Q: The target is the addiction module toxin RelE from Fusobacterium, possibly just one domain of it: MQEKTKIEIQYSTQVDKFFSKHPEIKKMFIENLKSLYASKEENRKKIDIKILKGISPKQYRMRIGDCRVIFNITRKKTKVYSIFVKKAGFRGDVYK

The starting binder is a nanobody: EVQLVESGGGLVQAGGSLRLSCVASGIITDRNVQAWYRQPPGNERDWVATIYRGTPYYADSVKGRFTVSRDNAKNTLYLQMNSLEPEDTATYYCWDLNRRIWGQGTLVTVSS

Predicted complex (target, then binder):
């Protein structure tokens, strides 16, 4: 059996609209996620992700320039992750 | 206020190359997300390429043919375009995501 990490990404309506207007942010977000879940670290780009404190279930924030992307991660089974991208926006707008 | 000024556009034969430049009147660092967009005649602006913290990103239609790069000391973003096709004909715009500003654009025409 071959082991490889699978990532399933779903987007809120708000994020779909934001990414349609900012396709470069969508591309960067997806590529950064892929590099984090790859089995190798040599493609690590200086990815700015933090865990948002005091929130359950755990939520993450990725920073891309002045943009913030908020998502959660659910482990479905070994090496299978579901990612829901909850909110995206520029600094100041995304936390409202 | 910072301005972006594109240059290097022109008329080129299919298969040819062009290098575009975008000079910013303000300081650009690795934290700036800078991109190239293009607007074909009669169409919406399409994303082409982005550079952020030294890492380039490309639309599938240009990957392998175009190279984006940046010289922070000169506040200049570059787009090297090789193997140009008539479908690459568009006005090319420089975009700074952090400042949310566009340049005026530079016209690229690729003849068959």
């Amino acid at each position: 059996m071959q082991e490889k990490t699978k990532i399933e990404i779903q987007y809120s309506t708000q994020v779909d609209k934001f990414f349609s207007k900012h396709p470069e942010i969508k591309k960067m977000f997806i590529e950064n996620l892929k590099s984090l879940y790859a089995s190798k670290e040599e493609n690590r780009k200086k990815i700015d992700i933090k865990i948002l404190k005091g929130i359950s279930p755990k939520q993450y924030r990725m920073r891309i320039g002045d943009c913030r992307v908020i998502f959660n991660i659910t482990r479905k089974k070994t090496k299978v992750y579901s990612i829901f991208v909850k909110k995206a926006g520029f600094r100041g707008d995304v936390y409202k | 206020e910072v301005q972006l000024v594109e240059s290097g556009g022109g008329l080129v034969q299919a298969g040819g190359s062009l290098r575009l430049s975008c000079v910013a009147s303000g300081i650009i660092t690795d934290r700036n997300v800078q991109a190239w967009y293009r607007q074909p005649p009669g169409n919406e602006r399409d994303w082409v390429a982005t550079i952020y913290r030294g890492t380039p990103y490309y639309a599938d239609s240009v990957k392998g043919r175009f190279t984006v790069s940046r010289d922070n000391a000169k506040n200049t973003l570059y787009l090297q375009m090789n193997s140009l096709e008539p479908e690459d004909t568009a006005t090319y715009y420089c975009w700074d995501l952090n400042r949310r500003i566009w340049g005026q654009g530079t016209l690229v025409t690729v003849s068959s």

How does it sit?

A: All the structures and binding effects here are computed, not measured. Numbering is sequential along each chain, with no antibody scheme.

The nanobody lies against a target helix carrying E24, K27 and M28. Its Y37 and W95 hydrogen-bond to E24, W47 covers P23, E24 and K27, and D60 forms a salt bridge with K27. The binder's V33, T50, Y52 and Y57 surround the target's M28, with Y52 also hydrogen-bonding to the backbone of target G65. In CDR3, L97 meets the target's I25 and F90, N98 meets D66, and R100 rests against F90.

Q: What does R53Q+L97Y do, in CDR2 and CDR3?

A: Predicted affinity falls sharply, and the mutant cannot be placed reliably. Binder R53 only grazes the target's K46, whereas L97 has hydrophobic partners in I25 and F90. Tyrosine may be too bulky there, but neither change is tested alone. The starting design remains the running best.

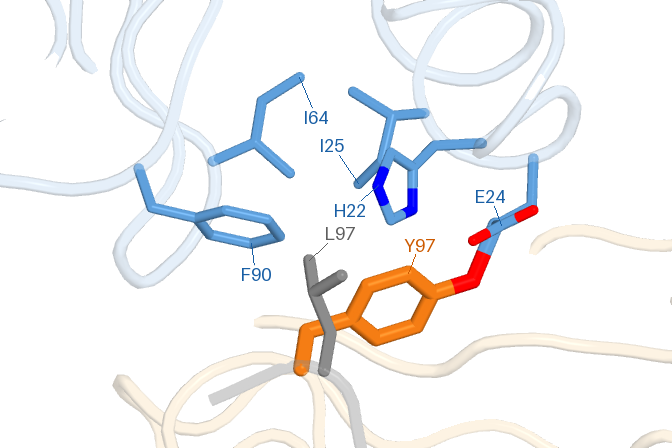
L97Y beside target H22, E24, I25, I64 and F90, with the old side chain gray, the new one orange and the target's residues blue. Only one of the repeated predictions is pictured each time, with dashes for its possible hydrogen bonds; the text counts only contacts that most of the models share.

Q: And Q34L, in CDR1?

A: Predicted affinity holds steady. Neither glutamine nor leucine keeps in contact with the target, so the added hydrophobicity seems to have no partner. Binder Y57 picks up the target's K27, but the change is not kept.

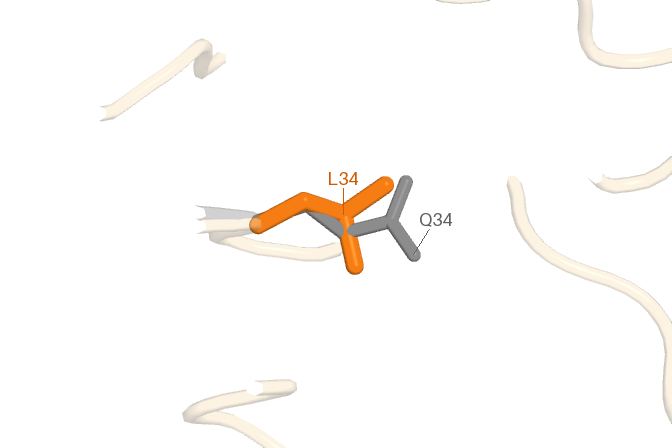
Q34L, with no target residue near enough to draw.

Q: What about T50V+L97I, in CDR2 and CDR3?

A: Predicted affinity rises, making this the running best. Valine replaces threonine's hydroxyl with a methyl, keeping the target's M28 and adding E24. I97 retains the target's I25 and F90 and adds H22, while binder V33 loses M28. A nonpolar group of similar size plausibly suits the methionine, though the credit belongs to the pair.

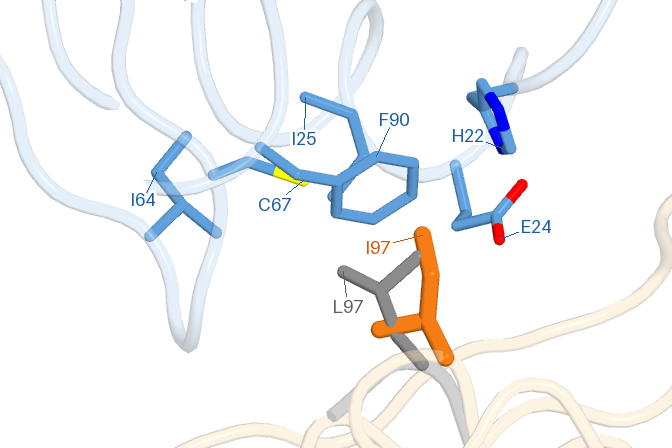
L97I among target H22, E24, I25, I64 and F90.

Q: How does V50I fare on that design?

A: It brings a steep fall in predicted affinity, with no dependable binding arrangement. Valine sits against the target's E24 and M28, and isoleucine is just one carbon larger, which suggests very little spare room. V50 stays.

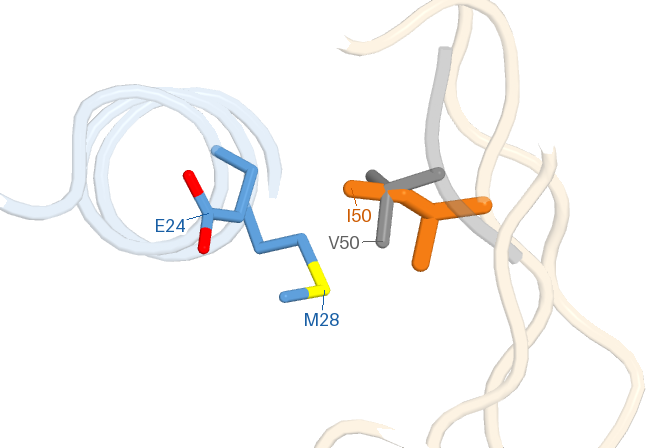
V50I next to target E24 and M28.

Q: What happens with I97R?

A: Predicted affinity is essentially level. Arginine forms a salt bridge with the target's E24 and a hydrogen bond to H22, keeping I25 but giving up F90. Binder R100 also pairs with target D66. However, the binder's W95 loses its hydrogen bond to E24, Y37 lies less closely against E24, and V33 leaves I64. Gains and losses may cancel, and I97 stays.

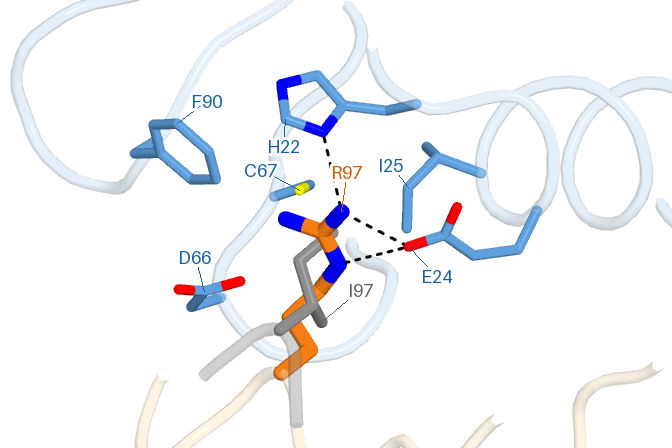
I97R near target H22, E24, I25, D66 and F90.

Q: And Y52R+R100L, in CDR2 and CDR3?

A: Predicted affinity falls a long way, and no trustworthy pose emerges. The pair removes the binder's ring from the target's M28, I64 and G65, and shortens the side chain beside F90. This mutant cannot show which matters more, and both changes are dropped.

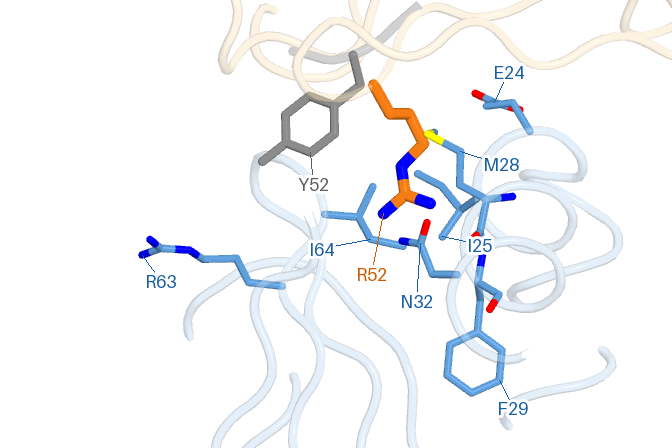
Y52R laid onto the earlier design's pose, near target M28, N32, R63 and I64.

Q: What comes of V33I+V50S, in CDR1 and CDR2?

A: A large fall in predicted affinity. I33 reaches the target's M28 and G65 as well as I64, but S50 loses M28 and only brushes E24. Binder W47 also loses target P23, and N98 loses D66. A small polar serine may leave the methionine poorly covered, although isoleucine could share the blame. Neither is kept.

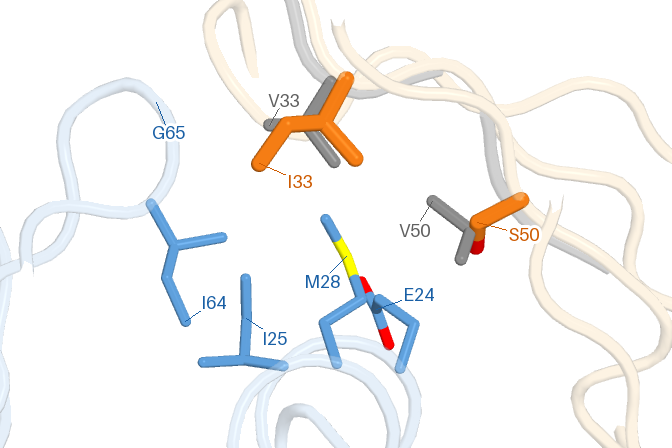
V33I+V50S with target E24, M28, I64 and G65.

Q: What does Y52E do?

A: Predicted affinity hardly moves. Glutamate only skims the target's M28, giving up I64, G65 and the backbone hydrogen bond. Nearby, binder V33 regains M28 and N98 shifts from target D66 to G65, while I97 trades H22 and F90 for E24. The contacts don't clearly explain why so much can be lost so cheaply. Y52 stays.

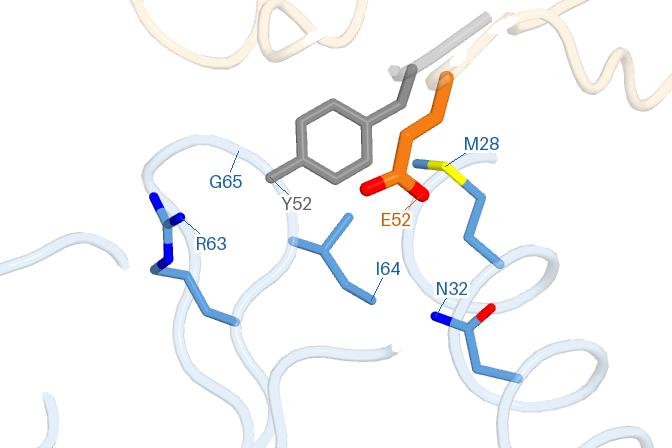
Y52E beside target M28, R63, I64 and G65.

Q: And Y57F, in CDR2?

A: Predicted affinity stays about the same. Phenylalanine keeps the target's M28 and E31 and adds K27, while binder V33 regains M28. The ring seems sufficient in this design, but the running best keeps its tyrosine.

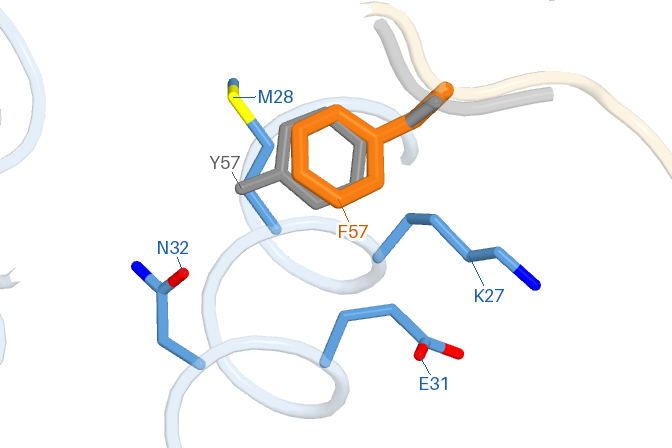
Y57F alongside target K27, M28, E31 and N32.

Q: How about V33P?

A: Predicted affinity rises, and this becomes the running best. Valine touches the target's I64, whereas proline lies against G65. Binder N98 gains G65 too, along with a hydrogen bond to the backbone of target D66, and I97 exchanges H22 for E24. Proline restricts the backbone, so it may hold CDR1 in a shape that lets the neighbouring CDR3 settle against this target loop.

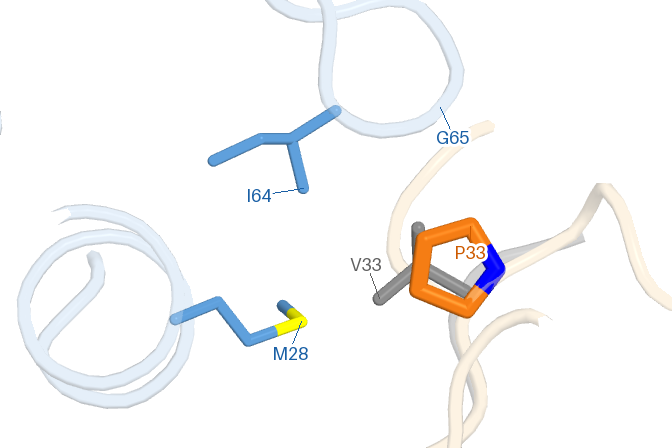
V33P with target M28, I64 and G65.

Q: What follows from P33L+Y52N?

A: Predicted affinity falls. L33 makes only glancing contact with the target's M28, I64 and G65, and N52 keeps just M28, losing the backbone hydrogen bond. Binder R31 gains a salt bridge with target D66 but comes close to the like-charged R68 and R91. The binder's V50 also loses E24, and R100 loses F90. The fit appears looser, through either change or both, so P33 and Y52 stay.

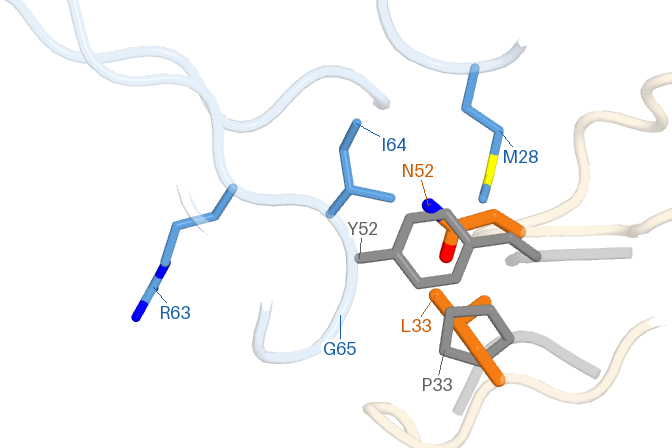
P33L+Y52N near target M28, R63, I64 and G65.

Q: And I97E?

A: Predicted affinity rises, giving a new running best. Like the isoleucine in this design, glutamate lies against the target's E24 and I25, and binder P33 now reaches M28. Yet the change puts a negative charge near E24, which should be unfavorable. The contacts don't readily explain the gain.

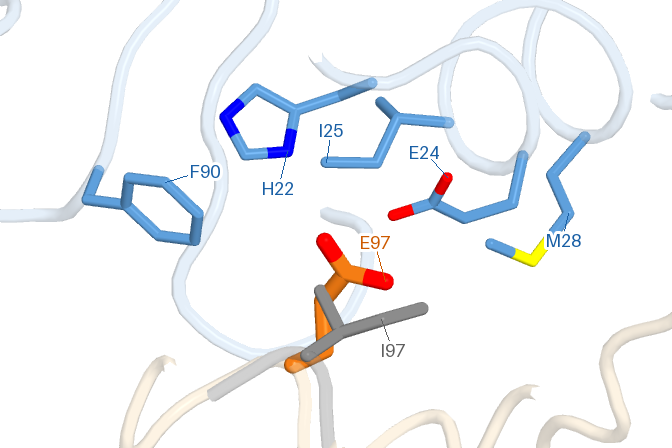
I97E among target H22, E24, I25, M28 and F90.

Q: What does P33V+R53V do?

A: It makes predicted affinity fall. V33 keeps the target's M28 but swaps G65 for I64, and binder N98 loses G65. In the running best, binder R53 has backbone hydrogen bonding with target K46, whereas V53 has no lasting contact. E97 moves away from the target's E24 to F90 and the D66 backbone, without rescuing the mutant. Losing proline fits the earlier V33P result, but R53V may contribute too. Both are dropped.

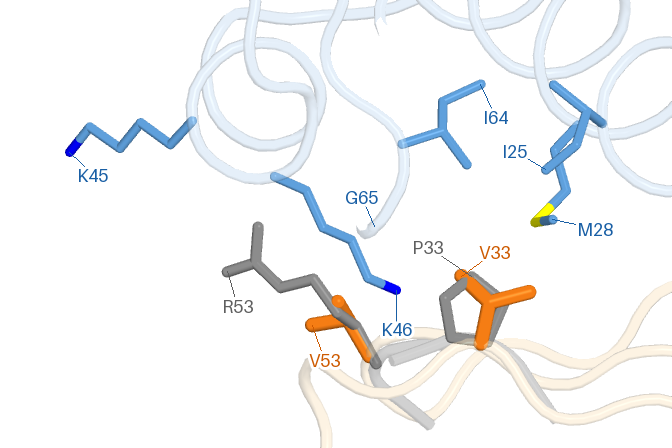
P33V+R53V with target M28, K46, I64 and G65.

Q: What about Y52R by itself?

A: Predicted affinity falls steeply, and the binder's placement becomes uncertain. So this change needs no help from R100L to do damage. It removes tyrosine's contacts with the target's M28, I64 and G65, but glutamate loses most of those at little cost in an earlier design. Arginine's length, or its positive charge near the target's R63, may therefore be the problem. Y52 stays.

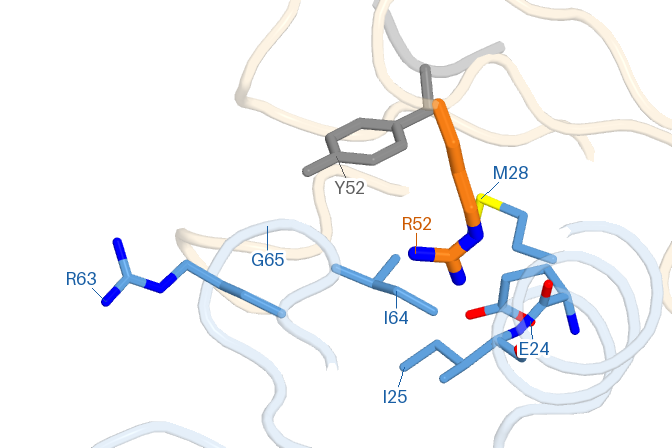
Y52R laid onto the earlier design's pose, beside target M28, R63, I64 and G65.

Q: And R31Y+Y52Q, in CDR1 and CDR2?

A: The fall in predicted affinity is large. Binder Y31 sits against the target's G65, which arginine only grazes. Q52, though, has just faint contact with M28, I64 and G65, and no backbone hydrogen bond. Losing the ring may matter, but given the mild Y52E result, R31Y cannot be cleared. Neither is carried forward.

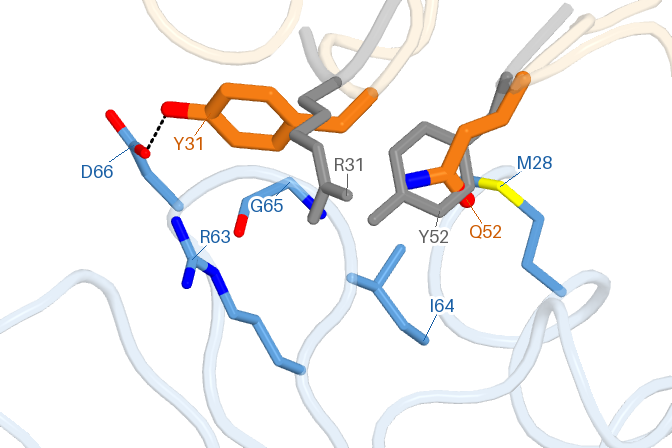
R31Y+Y52Q near target M28, I64, G65 and D66.

Q: How does V50Y+W95R turn out, in CDR2 and CDR3?

A: Predicted affinity falls heavily, with no reliable pose. Tyrosine is much larger than isoleucine, which already seems too big at binder position 50. The other change removes the tryptophan that hydrogen-bonds to the target's E24. Crowding is a plausible cause, but the effects cannot be separated, and both changes are dropped.

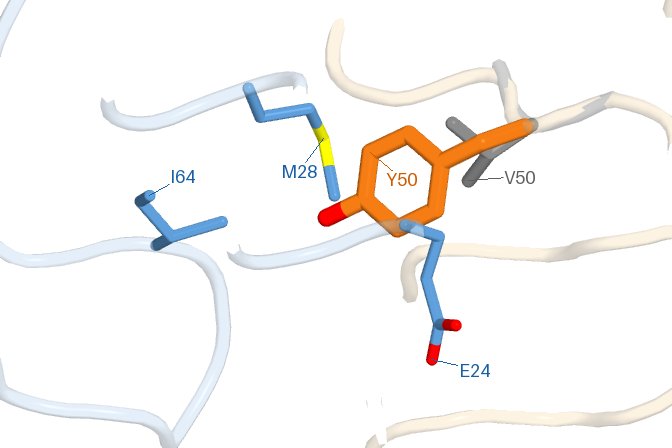
V50Y laid onto the earlier design's pose, with target E24, M28 and I64.

Q: What does Y57F do in the present running best?

A: This time predicted affinity falls. Both rings touch the target's K27, M28 and E31, so the contacts offer no explanation. The same change is neutral before V33P and I97E are added, suggesting that its effect depends on the rest of the binder. Y57 stays.

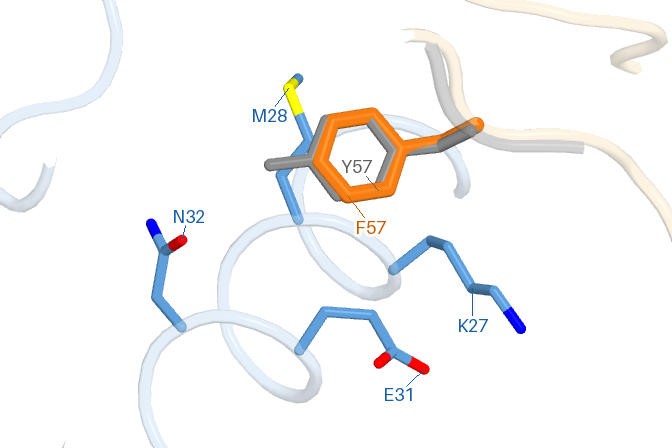
Y57F against target K27, M28, E31 and N32.

Q: Which design is best overall?

A: The one carrying V33P+T50V+L97E, with position 97 reached by way of isoleucine. Its predicted affinity is far above that of the start, and its interface is modelled with confidence.

Its sequence is: EVQLVESGGGLVQAGGSLRLSCVASGIITDRNPQAWYRQPPGNERDWVAVIYRGTPYYADSVKGRFTVSRDNAKNTLYLQMNSLEPEDTATYYCWDENRRIWGQGTLVTVSS

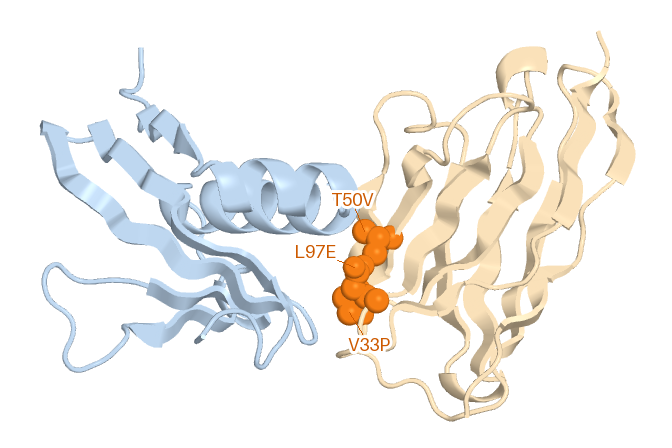
The whole final complex, with the target pale blue, the binder pale orange and the side chains that differ from the start as orange spheres.

Q: So what does this target want from a binder?

A: The predictions favor a close fit around the target's E24 and M28. The binder's Y37 and W95 supply hydrogen bonds to E24, while W47 and Y57 lay aromatic rings along the helix, though only Y57 among these is changed alone. Binder position 50 favors small, nonpolar valine. Proline at 33, tyrosine at 52 and N98 engage the target's G65 and D66 loop, with R53 at target K46 and R100 at F90.

At binder position 97, glutamate does best despite the nearby E24, and arginine's salt bridge brings no net gain, so charge pairing alone is a poor guide. The predictions argue against enlarging position 50, putting arginine at 52, or removing the hydroxyl of Y57 in the final design. Replacing P33 also fares poorly, although that is seen only alongside other changes.